An arginine on one of the target's helices is the most distinctive residue of this site: it sits beside a hydrophobic patch and pairs with acidic side chains of the starting binder. The target is an anti-sigma factor antagonist from Solirubrobacter, possibly one domain of it, and the binder is a 65-residue minibinder. All structures and outcomes here are computed, with no affinity measurements behind them.

Target: MTPGLEVHVTREAGVATARVVGEVDLLTSVALNRELEIVLEGEPDWLRLDLREVIFMDTSGVAVLIKARRRALEAGCRFSVKSASPAIQRLLEITGLASLLGE

Starting binder: MLTEEDYREVLEHLKKKMEESKASLPREEFLGLARIIYRFGTQMFAKHPEVLKEFIDFYNSITSN

Computed backbone of the complex, before any changes:
Amino acid sequence: MTPGLEVHVTREAGVATARVVGEVDLLTSVALNRELEIVLEGEPDWLRLDLREVIFMDTSGVAVLIKARRRALEAGCRFSVKSASPAIQRLLEITGLASLLGE
Amino acid sequence: MLTEEDYREVLEHLKKKMEESKASLPREEFLGLARIIYRFGTQMFAKHPEVLKEFIDFYNSITSN
């Protein structure tokens, strides 16, 4: 629906994997936030983000990830980033989200 | 959408990152990282003046020695 961003969710055995493709900016972050809220409403045991195909993420994207982590914690849901490009990995590291990496 | 509370959570997250970095890195490496985080945070909080002030005050405090 939102140009420049696609979110593809699969669910298997209590694990929801959201594969994100494109750019996360002020406009597309709204869609990303909504998609992650929908996934968390399904109450998975584990929400995994695959960010390998995210080519750009700005401050609004980081805020969405921080919010998603808080909501997952409140729901008793494990939250992690399965993979990310080197640029996004560095962004997560400088913003204090490196602990999400590696799952 | 994102709320003031969400931005305050980001603020606490960045503060903790700087505190951990100060404790684990040599001073020059810490200051280099802190400047990067400072630039990111001032952009992040640009439209949230109370959070921004708190962030700037924290940055000045943690880097002053």

That arginine is the target's R70. On the binder's first helix, D6 and E9 form salt bridges with it, V10 lies against target A63 and I66, and L14 against T95. From the second helix, F40 sits among target T59, V62, L91 and T95, while M44 meets T59 and V62. Every mutation is in the binder, and each design is made from and compared with the baseline, the best design so far.

With D6T+E9L, predicted affinity falls. D6 paired with target K67 and R70, and E9 with R70. Neither replacement is charged, and the model finds no reliable binding mode, plausibly because this basic patch loses its partners.

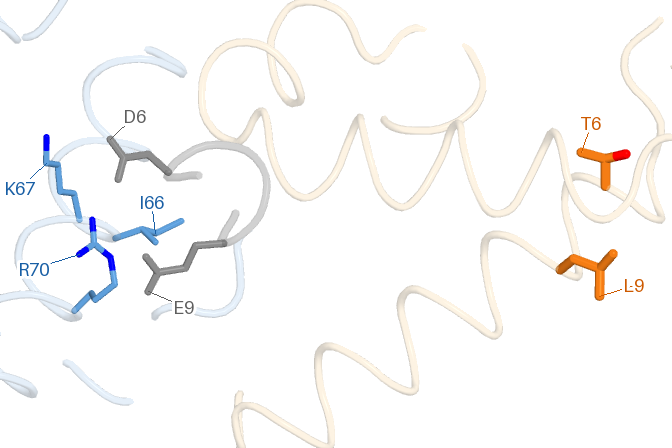
D6T+E9L overlaid on the earlier pose near target I66, K67 and R70, with old side chains gray, new ones orange and target residues blue. The close-ups each come from a single predicted structure, whose polar contacts are dashed; the discussion ignores those that don't recur across predictions.

D6E+E19R+M44L outperforms the start in silico and becomes the baseline. The pose shifts: the longer E6 keeps the R70 salt bridge, gives up K67 and touches I66, while E9 switches to target R69. Binder L2 now reaches I66, and T3 reaches R70. L44 keeps T59 but loses V62, and R19 has no stable contact. Giving each arginine its own glutamate may help, though no mutation is isolated.

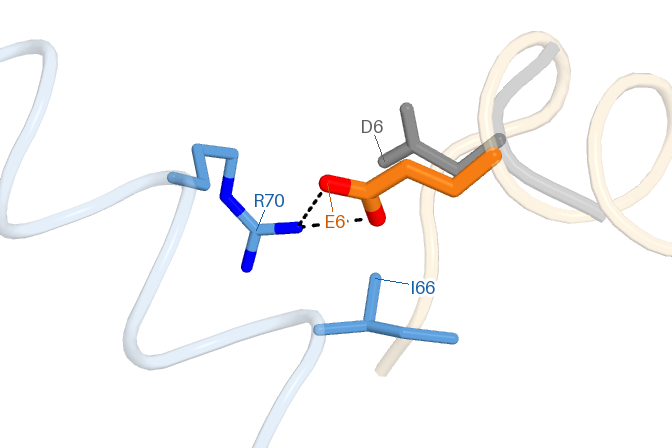
D6E beside target I66 and R70, with the old binder overlaid on the new pose.

E6K+F40L is a much poorer predicted binder. No dependable pose remains. Lysine would put a positive charge against target R70, and leucine probably fills less of the space that F40 occupies between V62 and L91.

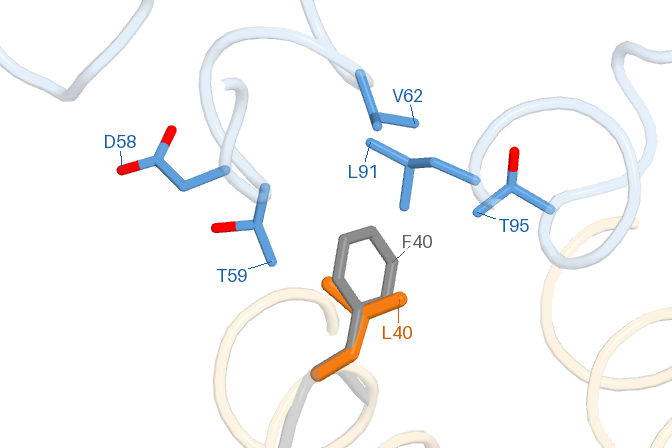
F40L overlaid on the earlier pose, with target T59, V62, L91 and T95.

For T3Q+E9Y+K17W, the modelled interface deteriorates sharply. Binder T3 touched R70, E9 paired with R69, and K17 lay against I94. The lost charge pair or the added bulk could be responsible, but the pose is too uncertain to tell.

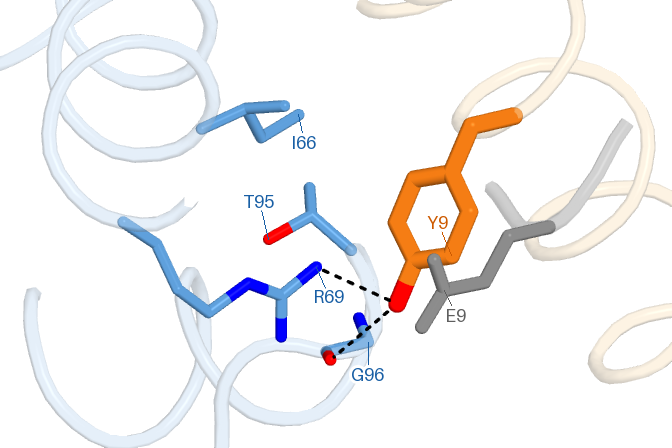
E9Y near target I66, R69, T95 and G96.

V10I+L14A+I37V is inferior by the score. I10 rests more fully on target I66, V37 does so on I94, and H13 gains a hydrogen bond to the E93 backbone. However, A14 only grazes I94, which L14 covered, and K17 loses it too. Thinner cover from the first helix may outweigh the gains.

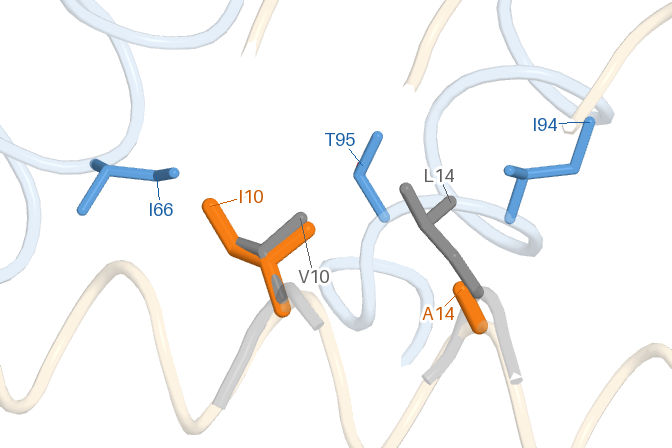
V10I+L14A with target I66, I94 and T95.

Predicted affinity drops steeply with E6Y+F40H. The binder has no convincing placement. Tyrosine cannot replace the salt bridge to target R70, and histidine brings a smaller, polar ring into the largely nonpolar setting of F40.

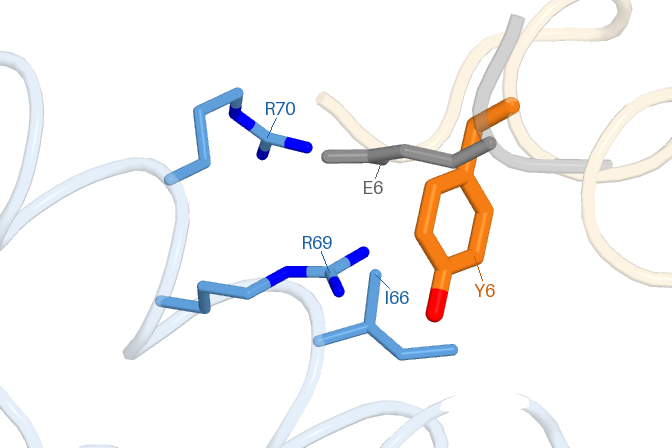
E6Y overlaid on the earlier pose, near target I66, R69 and R70.

L2N+I37E+L44Y underperforms by a wide margin in silico. L2 covered target A63 and I66, I37 brushed I94, and L44 met T59. Polar groups beside nonpolar surface, or crowding by tyrosine, could explain why the pose is no longer well defined.

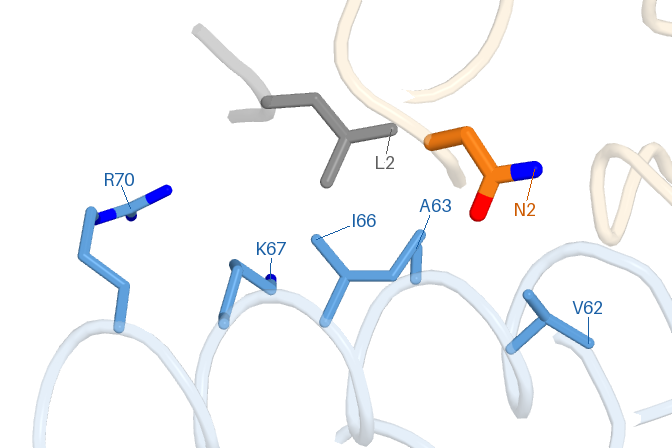
L2N overlaid on the earlier pose, with target A63, I66 and R70.

L14A+E28A+L44F is far inferior by the score. E28 had no lasting contact, so suspicion falls on the shortened side chain facing target I94 and the ring introduced near T59. L14A left a pose intact earlier, so it probably does not explain the loss of one here by itself.

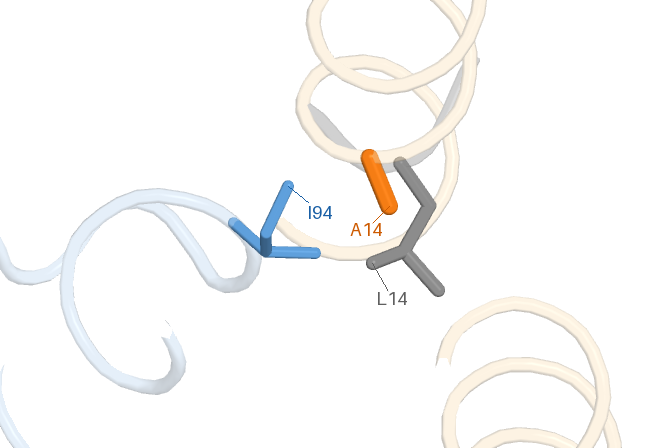
L14A next to target I94.

With K17Y+M18L, predicted affinity rises sharply, and this becomes the baseline. Y17 keeps the contact that lysine made with target I94 and adds a hydrogen bond to R90. Tyrosine offers a ring for the isoleucine and a hydroxyl for the arginine, and it removes a positive charge near R90. Position 18 stays off the target, so Y17 is the likelier cause, although it is not tested alone.

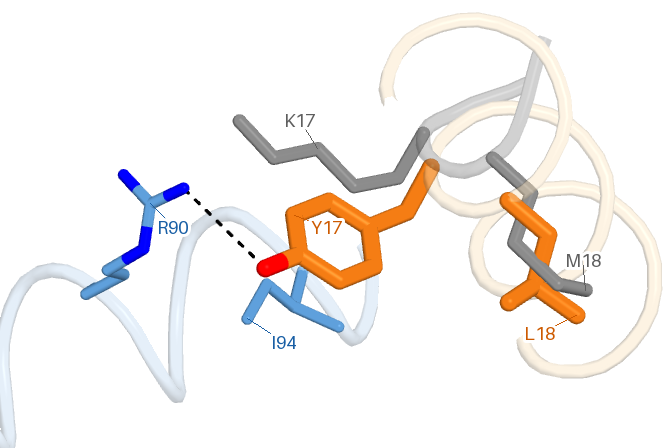
K17Y+M18L with target R90 and I94.

M1L+E9R+V10H makes a far poorer predicted binder. The pose becomes unreliable. M1 bonded to target R70 through its backbone, which leucine could also do. More suspect are R9, which faces R69 with a like charge, and H10, a polar ring where valine skimmed I66 and T95.

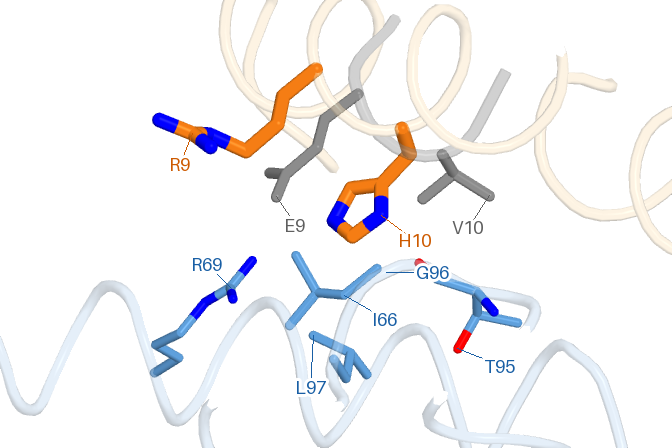
E9R+V10H near target I66, R69 and T95.

The modelled interface deteriorates greatly with L14Q+S24T+G41M. No trustworthy pose emerges. Glutamine puts an amide where leucine met target I94. S24 and G41 made no consistent contact, though methionine may need room that glycine did not.

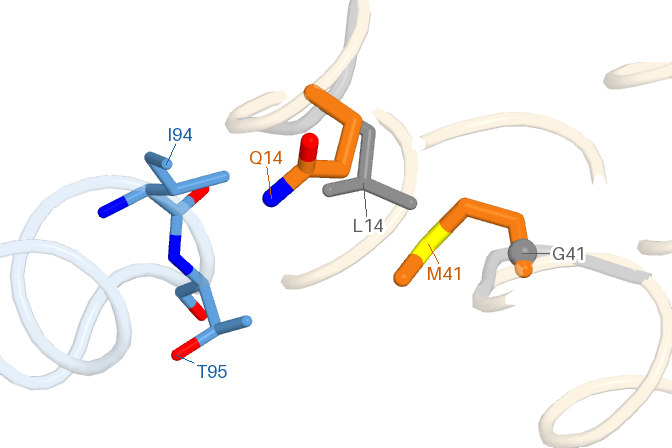
L14Q+G41M overlaid on the earlier pose, with target I94 and T95.

Under M1H+L2M+E6R, predicted affinity falls a long way. The model cannot place the binder with confidence. Methionine is a mild substitute for L2 on target A63 and I66, so the stronger suspect is R6, which would repel R70 where glutamate attracted it.

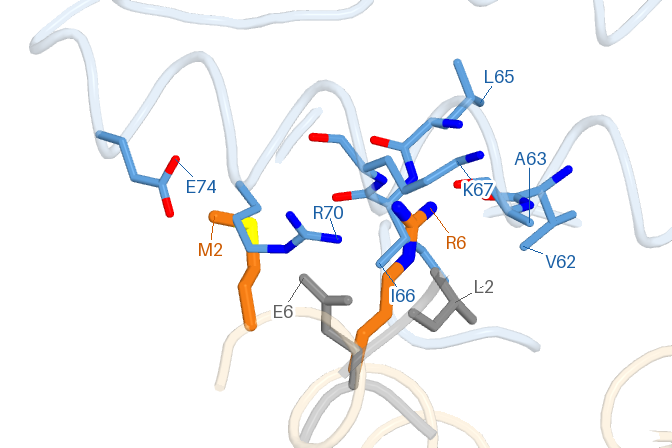
L2M+E6R overlaid on the earlier pose, near target A63, I66, K67 and R70.

F40Y+L44D heavily underperforms the baseline in silico. Its pose is unresolved. Y40 adds a hydroxyl near target V62 and L91, and D44 replaces a nonpolar contact on T59 with a charge. Either group could be costly to bury.

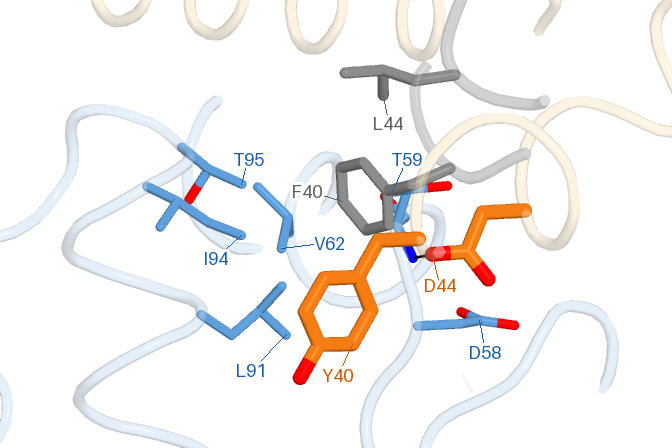
F40Y+L44D with target T59, V62, L91 and T95.

L2N+E6G+H13N is also a much poorer predicted binder. These mutations weaken or remove the cover of L2 over A63 and I66, the salt bridge from E6 to R70, and the fit of H13 against T95 and G96. Glycine may loosen the helix too, and no clear pose survives.

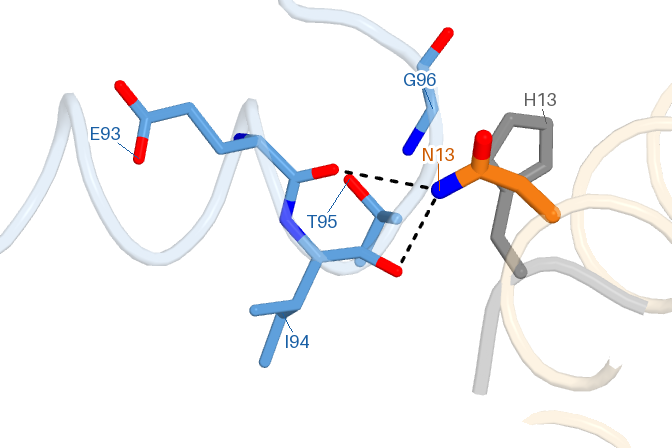
H13N near target I94, T95 and G96.

By the score, L2G+E6R+Y17D is greatly inferior. The binder finds no settled position. Glycine leaves target A63 and I66 without the leucine, and R6 again opposes R70. Aspartate might suit R90 in charge, but it lacks the ring that lay on I94.

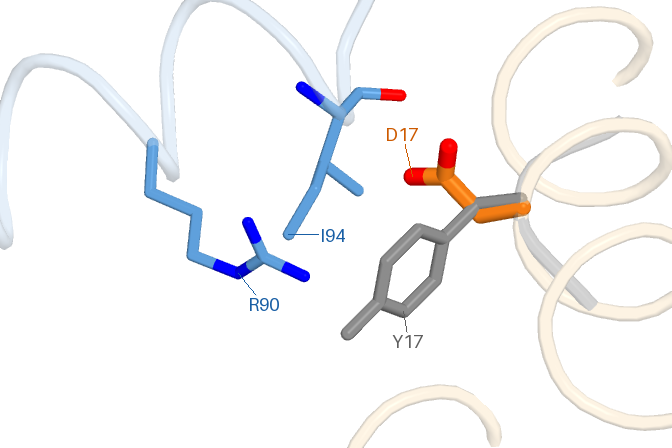
Y17D overlaid on the earlier pose, with target R90 and I94.

The modelled interface improves with L33E+I36F+L44M, which becomes the baseline. L33 had no regular contact, whereas E33 forms a salt bridge with target R90. F36 lightly touches R90 and I94, and I37 settles against I94. The restored M44 keeps T59 and reaches A63. The charge pair and the closer packing may both contribute.

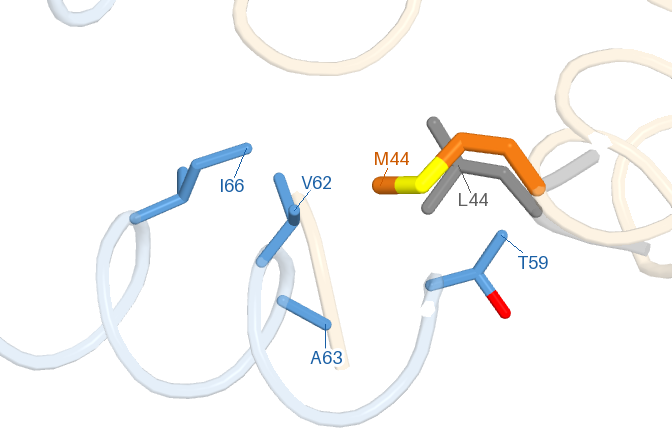
L44M with target T59, V62, A63 and I66.

I37M+M44L is a poorer predicted binder. M37 still meets target I94, but L44 holds only T59 and loses A63. That suggests methionine's reach is useful in this pose, though M37 may share the cost. M44L was part of an earlier gain, where it may simply have accompanied a helpful mutation.

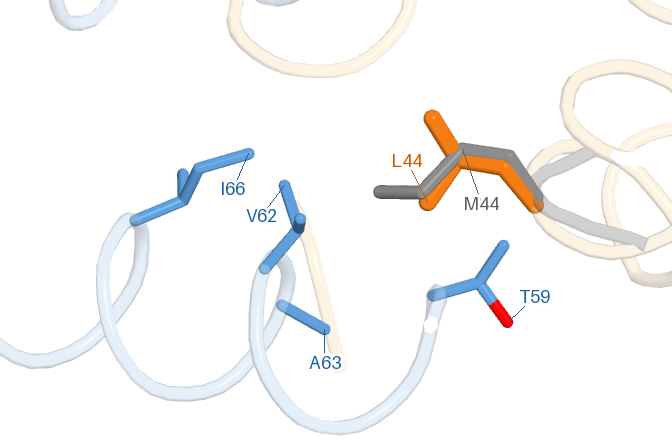
M44L with target T59, V62, A63 and I66.

With L2F+E6D+F40Y, predicted affinity falls substantially. F2 retains target A63 and I66, and D6 keeps its salt bridge but no longer lies along R70. Y40 trades V62 for I94. Binder T3 loses R70, Q43 loses T59, and M44 moves from A63 to V62. These modest rearrangements do not fully explain so large a drop.

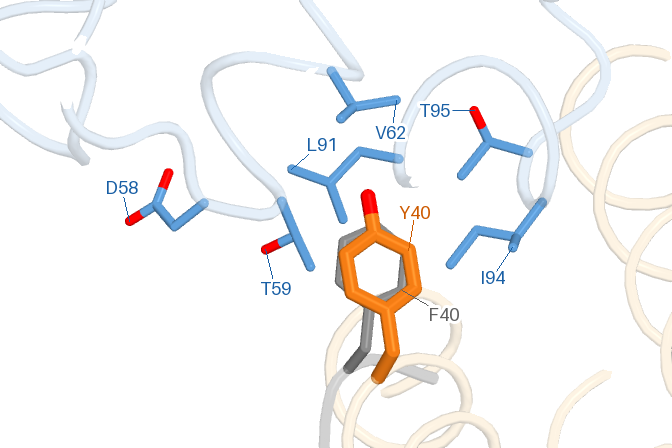
F40Y with target T59, V62, L91, I94 and T95.

The best design overall is the one produced by L33E+I36F+L44M. It carries D6E+K17Y+M18L+E19R+L33E+I36F relative to the start, with position 44 back to methionine. It is a far better predicted binder than the start, and its interface is modelled with confidence.

Final binder: MLTEEEYREVLEHLKKYLRESKASLPREEFLGEARFIYRFGTQMFAKHPEVLKEFIDFYNSITSN

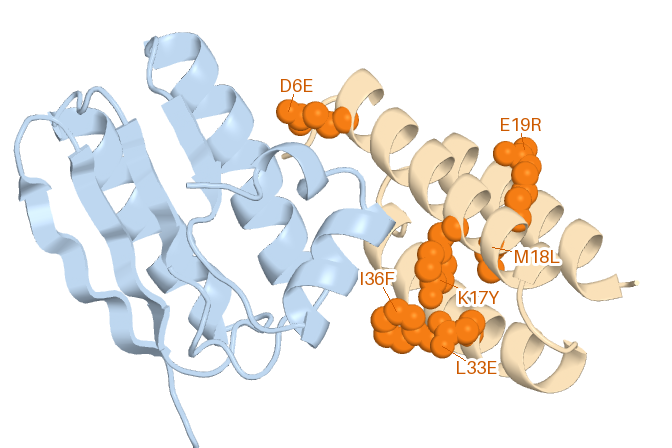
The whole final complex, with the target pale blue, the binder pale orange and side chains that differ from the start as orange spheres.

For this target, the predictions favor a nonpolar core with acidic partners for the arginines around it. That means glutamate at binder positions 6, 9 and 33, facing target R70, R69 and R90, and tyrosine at 17 to span R90 and I94. In the core, they favor phenylalanine at 40 against T59, V62, L91 and T95, and methionine at 44 against T59 and A63. L14 and I37 cover I94, L2 covers A63 and I66, and H13 rests on T95 and G96.

The predictions disfavor positive or neutral replacements at 6 and 9, small or polar side chains at 2 and 14, and charge or aromatic bulk at 44. Every design that replaces F40 fares much worse, even with tyrosine. Since mutations always come in groups, these preferences are inferences about each position.